The starting design was an 82-residue minibinder set against a HicB family antitoxin, from a type II toxin-antitoxin system of an unclassified Quinella. Its strands lay across a target strand and the neighboring helix, with charged residues around the rim. Structures and outcomes here all came from modelling, so every effect on binding is a prediction.

Target: MKYVYPAIFRKDKEMKDTWCVEFPDVAGAATYGYSLYEALEMAEDALNGIMVMWEDFKAGKSNLPMNNRIVEPTPIEQVKAEPDEFSTSAFVTLIKADTDAYRKLYLNND

Starting binder: MFEFSGGKRRVRGTILDSDGNEVPVTIFSSEPVVSEELLERVIEIVEEAVRQGNSRIVVVSLDDRQLFISYPNLTRIFVVIE

Co-folded model of the target and the binder:
Amino acid sequence: MKYVYPAIFRKDKEMKDTWCVEFPDVAGAATYGYSLYEALEMAEDALNGIMVMWEDFKAGKSNLPMNNRIVEPTPIEQVKAEPDEFSTSAFVTLIKADTDAYRKLYLNND
Amino acid sequence: MFEFSGGKRRVRGTILDSDGNEVPVTIFSSEPVVSEELLERVIEIVEEAVRQGNSRIVVVSLDDRQLFISYPNLTRIFVVIE
Repeated sequence: MKYVYPAIFRKDKEMKDTWCVEFPDVAGAATYGYSLYEALEMAEDALNGIMVMWEDFKAGKSNLPMNNRIVEPTPIEQVKAEPDEFSTSAFVTLIKADTDAYRKLYLNND
Repeated sequence: MFEFSGGKRRVRGTILDSDGNEVPVTIFSSEPVVSEELLERVIEIVEEAVRQGNSRIVVVSLDDRQLFISYPNLTRIFVVIE
């Protein structure tokens, strides 16, 4: 399936060029990259990974417990992105996922 | 090795894989990490996940919370505590 979720990117105070990423609507989809480009790649991977697990759980293909912290995407204009105590700046962007494509790639790279 | 900084929502450190290589670990928590005991229990779970060598996201229950452990390309670990 295809998904679009907002993600908050926060630039780390301590690690050079490092961005931490979290998804307010997707439990467990947090990551970071050592560049903005890598953080975008890692965000897409994290979103795909969690959504694949959620899909398998909902379909009864997995016994892994999933909490109900995956909800409909919050409209991007309603997501507040402020630096936290570990970051100097923050912004919001949209991250796309395609779990059908991800499953094909995952089988080839596993 | 982890250094506890009380009341923080992000904790960083390293662990060793089965070959003795350092693997960076970042822990993201929805609530401030307020005890070394919680952190030690989380690290034990992460070390077991590393021994299993699974690059896919693993979910582990810890008390009333869930740990989402990611080990992409077996190079670094993300843990989200919900």

The binder's F28, F78 and V80 covered the target's G28 to Y32, while its I57 and V59 rested on the helix around the target's M53. Each variant below mutated the binder and was compared with the reference, the best design up to that point.

The first variant changed K to R at position 8, P to M at 24 and E to K at 82. K8 had leaned on the target's F86, P24 had grazed its Y32 and Y34, and E82 had touched its A27. The result was a predicted loss. No reliable pose emerged, leaving the cause open.

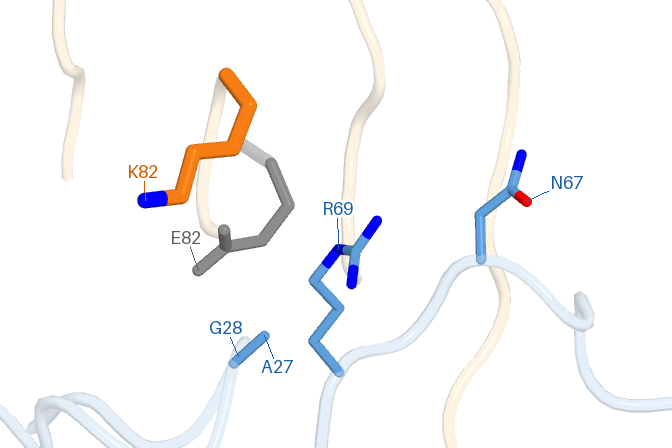
E to K at position 82 near the target's A27 and R69, with the old side chain gray, the new one orange and target residues blue. Only one of the repeated predictions is pictured each time, with dashes for its possible hydrogen bonds; the text goes by what most predictions agree on, which may be fewer bonds.

Next came S to N at position 55, R to N at 76 and V to Q at 80. S55 had no lasting partner, R76 lay on the target's Y32 and Y34 and paired with its E38, and V80 covered its G28 and A30. This variant ranked lower and could not be placed with confidence. Asparagine cannot form arginine's salt bridge, which may have mattered.

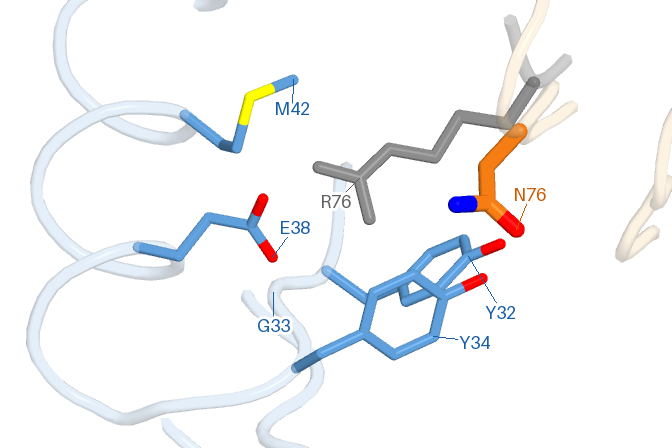
R to N at position 76, overlaid on the earlier pose, with the target's Y32, Y34 and E38.

R12 formed a salt bridge with the target's D12, V59 touched its M53, and V80 sat over its G28 and A30. Changing R to H at position 12, V to F at 59 and V to W at 80 was predicted to be deleterious. The pose was uncertain, but large rings might have crowded sites where valine fitted.

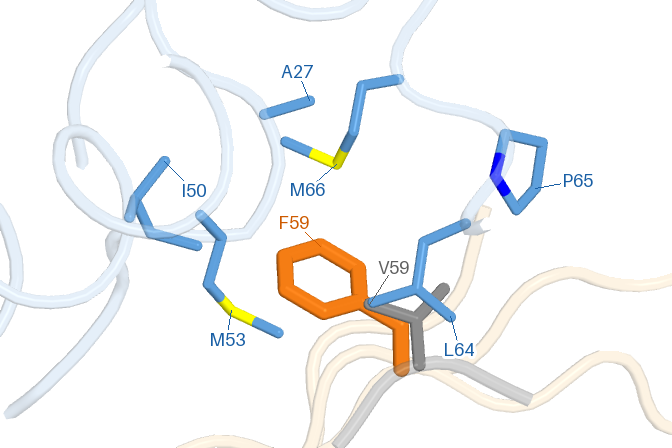
V to F at position 59 near the target's I50, M53 and L64.

Another variant combined S to L at position 61, Q to Y at 66 and F to L at 78. S61 had brushed the target's P65, Q66 had hydrogen-bonded to its P65 and N67, and F78 had rested on its T31, Y32 and M42. It ranked lower. Without a dependable pose, contacts offered no explanation.

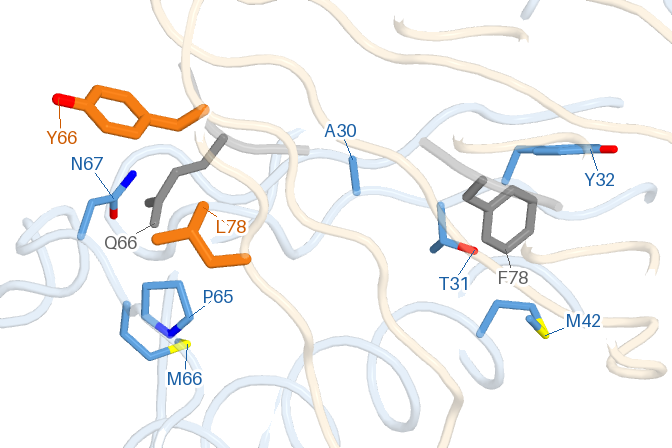
F to L at position 78 and Q to Y at 66, overlaid on the earlier pose, with the target's Y32, M42 and N67.

R to Q at position 12, Q to H at 66 and R to Y at 76 replaced the polar partners of the target's D12, N67 and E38. A loss was predicted. The binder's placement was unresolved, though removing positive charges that faced acidic residues was a plausible cause.

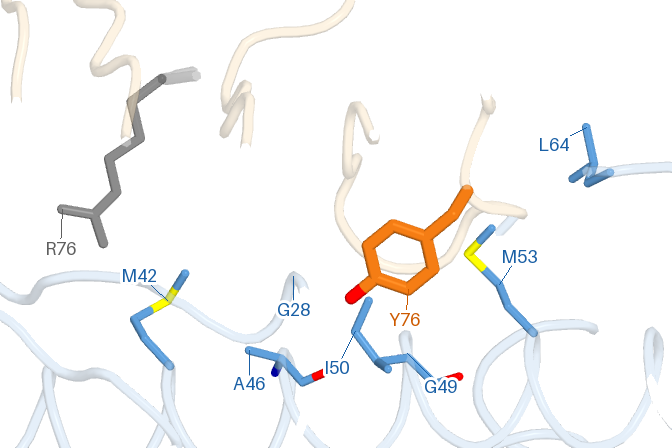
R to Y at position 76, overlaid on the earlier pose, with the target's M42, I50 and M53.

The next mutations were R to Y at position 56, I to T at 57 and R to Q at 76. R56 had touched the target's Y106, I57 its G49, I50 and M53, and R76 its Y32, Y34 and E38. The variant ranked lower, again with no trustworthy pose. Smaller, polar threonine may have suited the greasy helix face poorly.

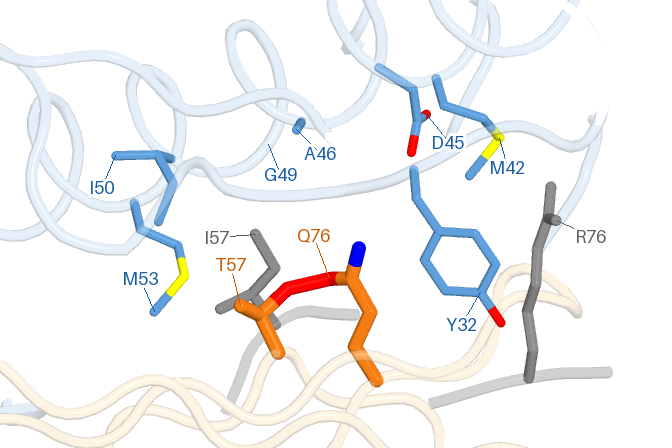
R to Q at position 76 and I to T at 57, overlaid on the earlier pose, with the target's Y32, I50 and M53.

R to K at position 12 and Q to M at 66 altered the salt bridge to the target's D12 and the hydrogen bonds to its P65 and N67. The pair was predicted to be deleterious. No clear pose formed; lysine keeps the charge but has fewer hydrogen-bond donors, and methionine's side chain has none.

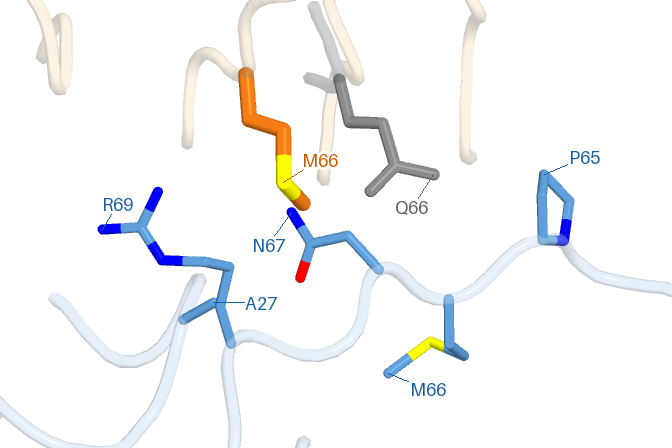
Q to M at position 66, overlaid on the earlier pose, with the target's P65, M66 and N67.

Then came I to M at position 57, S to H at 70 and E to V at 82. I57 lay on the target's G49, I50 and M53, strand residue S70 had no regular partner, and E82 touched the target's A27. The modelled interface improved, and this became the reference. M57 additionally reached the target's A46, while H70 hydrogen-bonded to its T31 and D45 and nestled against its M42 and A46. V82 made no persistent contact. The longer side chains probably filled unused space, although their contributions could not be separated.

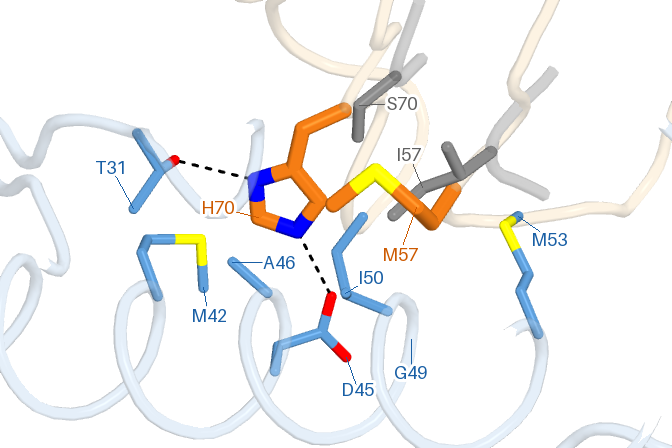
I to M at position 57 and S to H at 70, with the target's T31, D45, A46 and M53.

R10 paired with the target's D12 and leaned on its F86, while F68 covered its G28 and I50. With R to L at position 10 and F to L at 68, the design ranked lower. Both leucines kept the nonpolar contacts, but the salt bridge vanished and the binder's H70 stopped packing against the target's D45. Lost charge, reduced bulk or both could have been responsible.

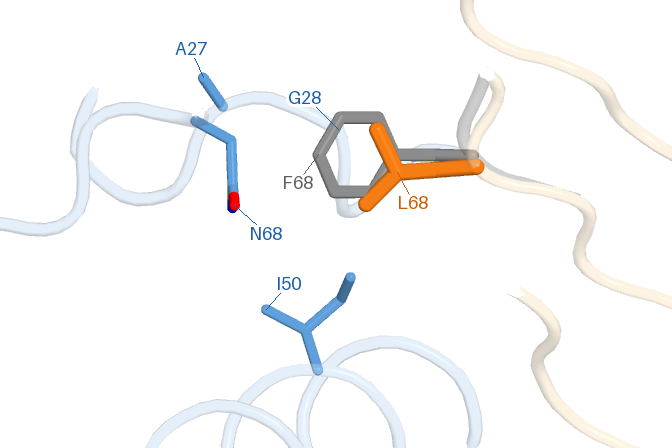
F to L at position 68 with the target's G28 and I50.

The following variant changed P to V at position 24, S to Y at 61 and Q to L at 66. P24 and S61 only skimmed the target, whereas Q66 hydrogen-bonded to its backbone at P65 and N67. The modelled interface deteriorated. Y61 settled against the target's P65, but V24 and L66 found no stable partners, so the new packing apparently did not repay the lost hydrogen bonds.

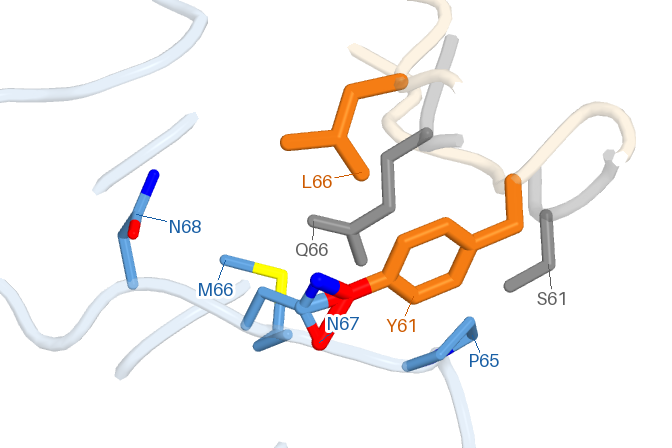
Q to L at position 66 and S to Y at 61, with the target's P65 and N67.

R to G at position 56, M back to I at 57 and R to D at 76 came next. R56 had paired with the target's D45 and touched its Y102 and Y106, M57 had spanned its helix, and R76 had paired with its E38. The predicted loss was large. The binder shifted, G56 lost contact, and I57 held only the target's I50 and M53. D76 hydrogen-bonded to the target's Y34, but an acid probably suited the surroundings of E38 badly.

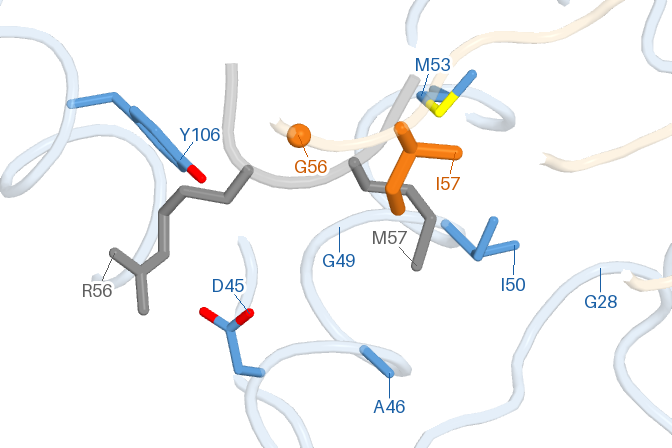
M to I at position 57 and R to G at 56, with the target's D45, I50, M53 and Y106.

R to S at position 56 was paired with F to A at 78, replacing the partner of the target's D45, Y102 and Y106 and the ring over its A30, T31 and Y32. This brought a predicted gain and a new reference. S56 hydrogen-bonded to the target's D45 and Y102, and A78 still touched its T31 and Y32. The binder's T26 gained a hydrogen bond to that Y32, and its R10 a salt bridge to the target's D84. Trimming may have let the surfaces settle together.

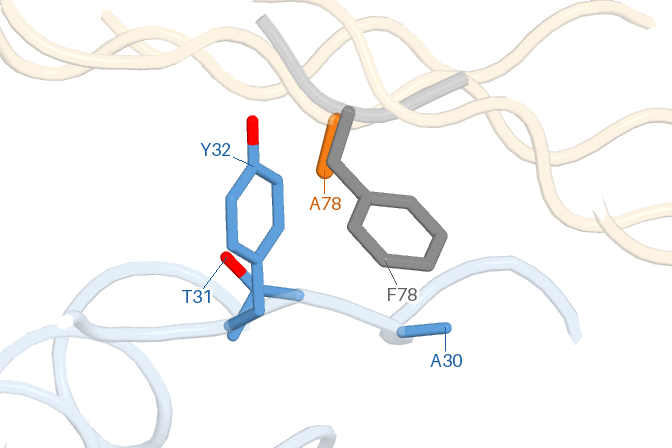
F to A at position 78 with the target's A30, T31 and Y32.

The next variant carried R to E at position 12, S to E at 55 and P to V at 72. R12 had paired with the target's D12, S55 had been free, and P72 had touched the target's M42 and D45. It ranked far lower. V72 packed against the target's Y32 and M42 and E55 remained unengaged, but E12 sat close to the target's D12, where repulsion likely replaced attraction.

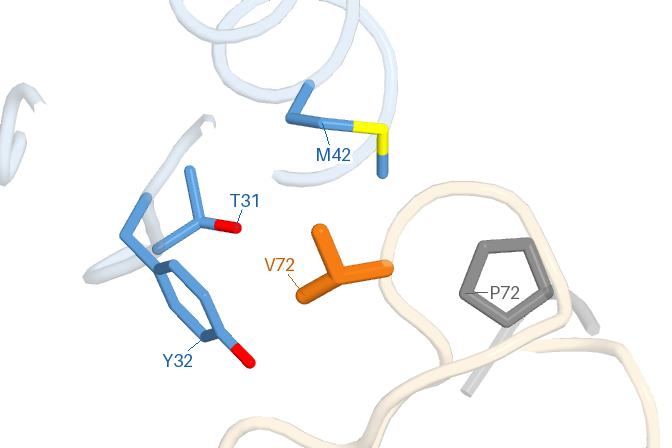
P to V at position 72, with the old binder overlaid on the new pose, near the target's Y32 and M42.

V25 grazed the target's Y32, F68 contacted its G28, I50, M53 and N68, and A78 met its T31 and Y32. With V to Y at position 25, F to V at 68 and A to Y at 78, the modelled interface deteriorated sharply. Y25 found no partner, V68 retained only the target's G28, and Y78 added its A30. Valine probably left a hollow, while restored bulk at 78 may have undone the closer fit.

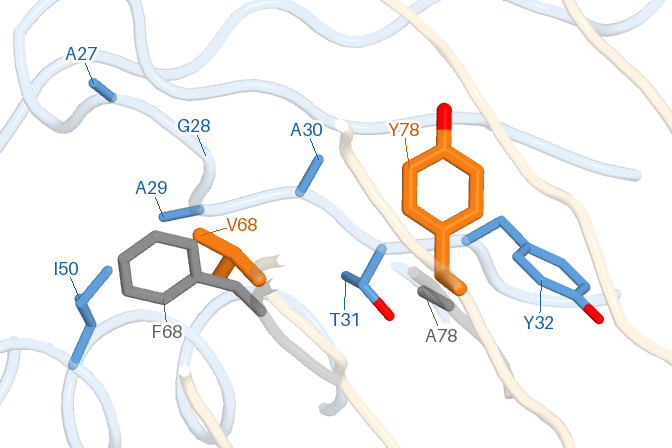
F to V at position 68 and A to Y at 78, with the target's G28, Y32 and I50.

Next were T to I at position 26, V to A at 59 and V to S at 80. T26 had hydrogen-bonded to the target's Y32, V59 had touched its M53, and V80 its G28 and A30. The set was predicted to be beneficial and became the reference. I26 packed on the target's Y32, A59 touched its M53 and L64, and S80 hydrogen-bonded to its backbone at G28 and A30. The binder's S56, Q66 and H70 each gave up a hydrogen bond, but small side chains and a hydroxyl facing exposed backbone plausibly outweighed that.

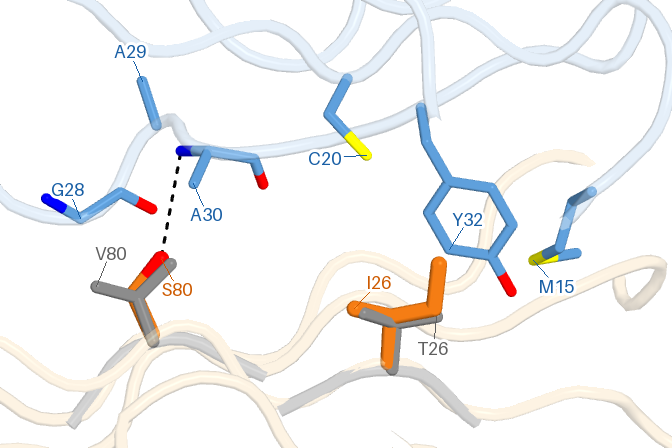
V to S at position 80 and T to I at 26, with the target's G28, A30 and Y32.

R to Q at position 12, P to K at 24 and M to G at 57 followed. R12 had paired with the target's D12 and E14, P24's backbone had bonded to its Y32, and M57 had covered its helix. A large loss was predicted. K24 kept the backbone bond, but the binder moved, Q12 lost the salt bridges, and G57 left the helix. Both an electrostatic and a hydrophobic anchor seemed to have gone.

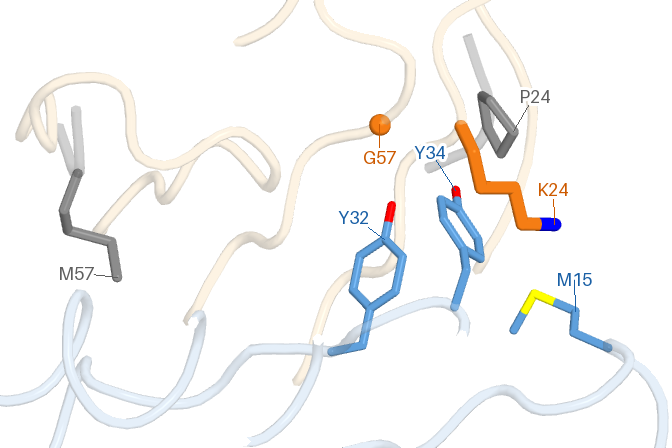
M to G at position 57 and P to K at 24, with the old binder overlaid on the new pose, near the target's M15, Y32 and Y34.

R to K at position 10, R to E at 12 and R to I at 76 replaced the partners of the target's E22 and D84, its D12 and E14, and its E38, respectively. This variant ranked much lower. In a shifted pose, K10 paired with the target's D12, E12 neared its like-charged E14, and I76 took over the helix patch M57 had held. The arginines had probably helped keep the binder in register.

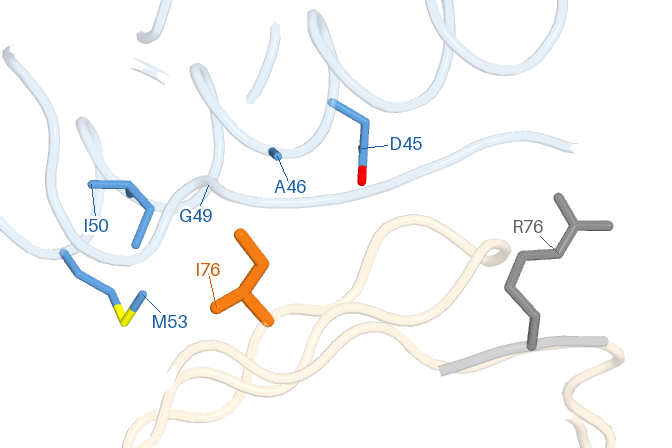
R to I at position 76, with the old binder overlaid on the new pose, near the target's A46, I50 and M53.

The best design overall carried I26, S56, M57, A59, H70, A78, S80 and V82. It ranked far higher than the start, with a confidently predicted interface.

Final binder: MFEFSGGKRRVRGTILDSDGNEVPVIIFSSEPVVSEELLERVIEIVEEAVRQGNSSMVAVSLDDRQLFIHYPNLTRIAVSIV

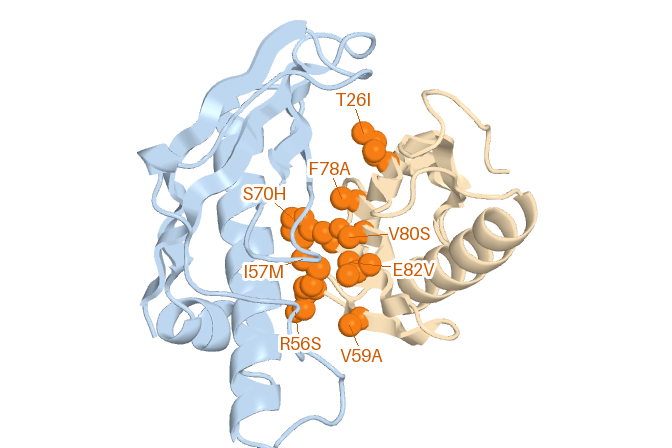
The final complex, with the target pale blue, the binder pale orange and side chains that differ from the start as orange spheres.

Mutations always came in groups, so lessons about single positions remain inferences. The predictions favored a hydrophobic center, with the binder's M57 and F68 on the target's helix around I50 and M53, and its F28 and I26 by the target's Y32. They favored histidine at 70, bridging the target's T31 and D45, and small side chains at 56, 59, 78 and 80, with serine at 80 bonding to the target's backbone. At the rim, they favored arginines at 10, 12 and 76 facing the target's acidic residues, and retaining glutamine at 66. The changes to avoid, by these predictions, were acids at 12 or 76, shorter side chains at 57 or 68, and large rings at 59, 78 or 80.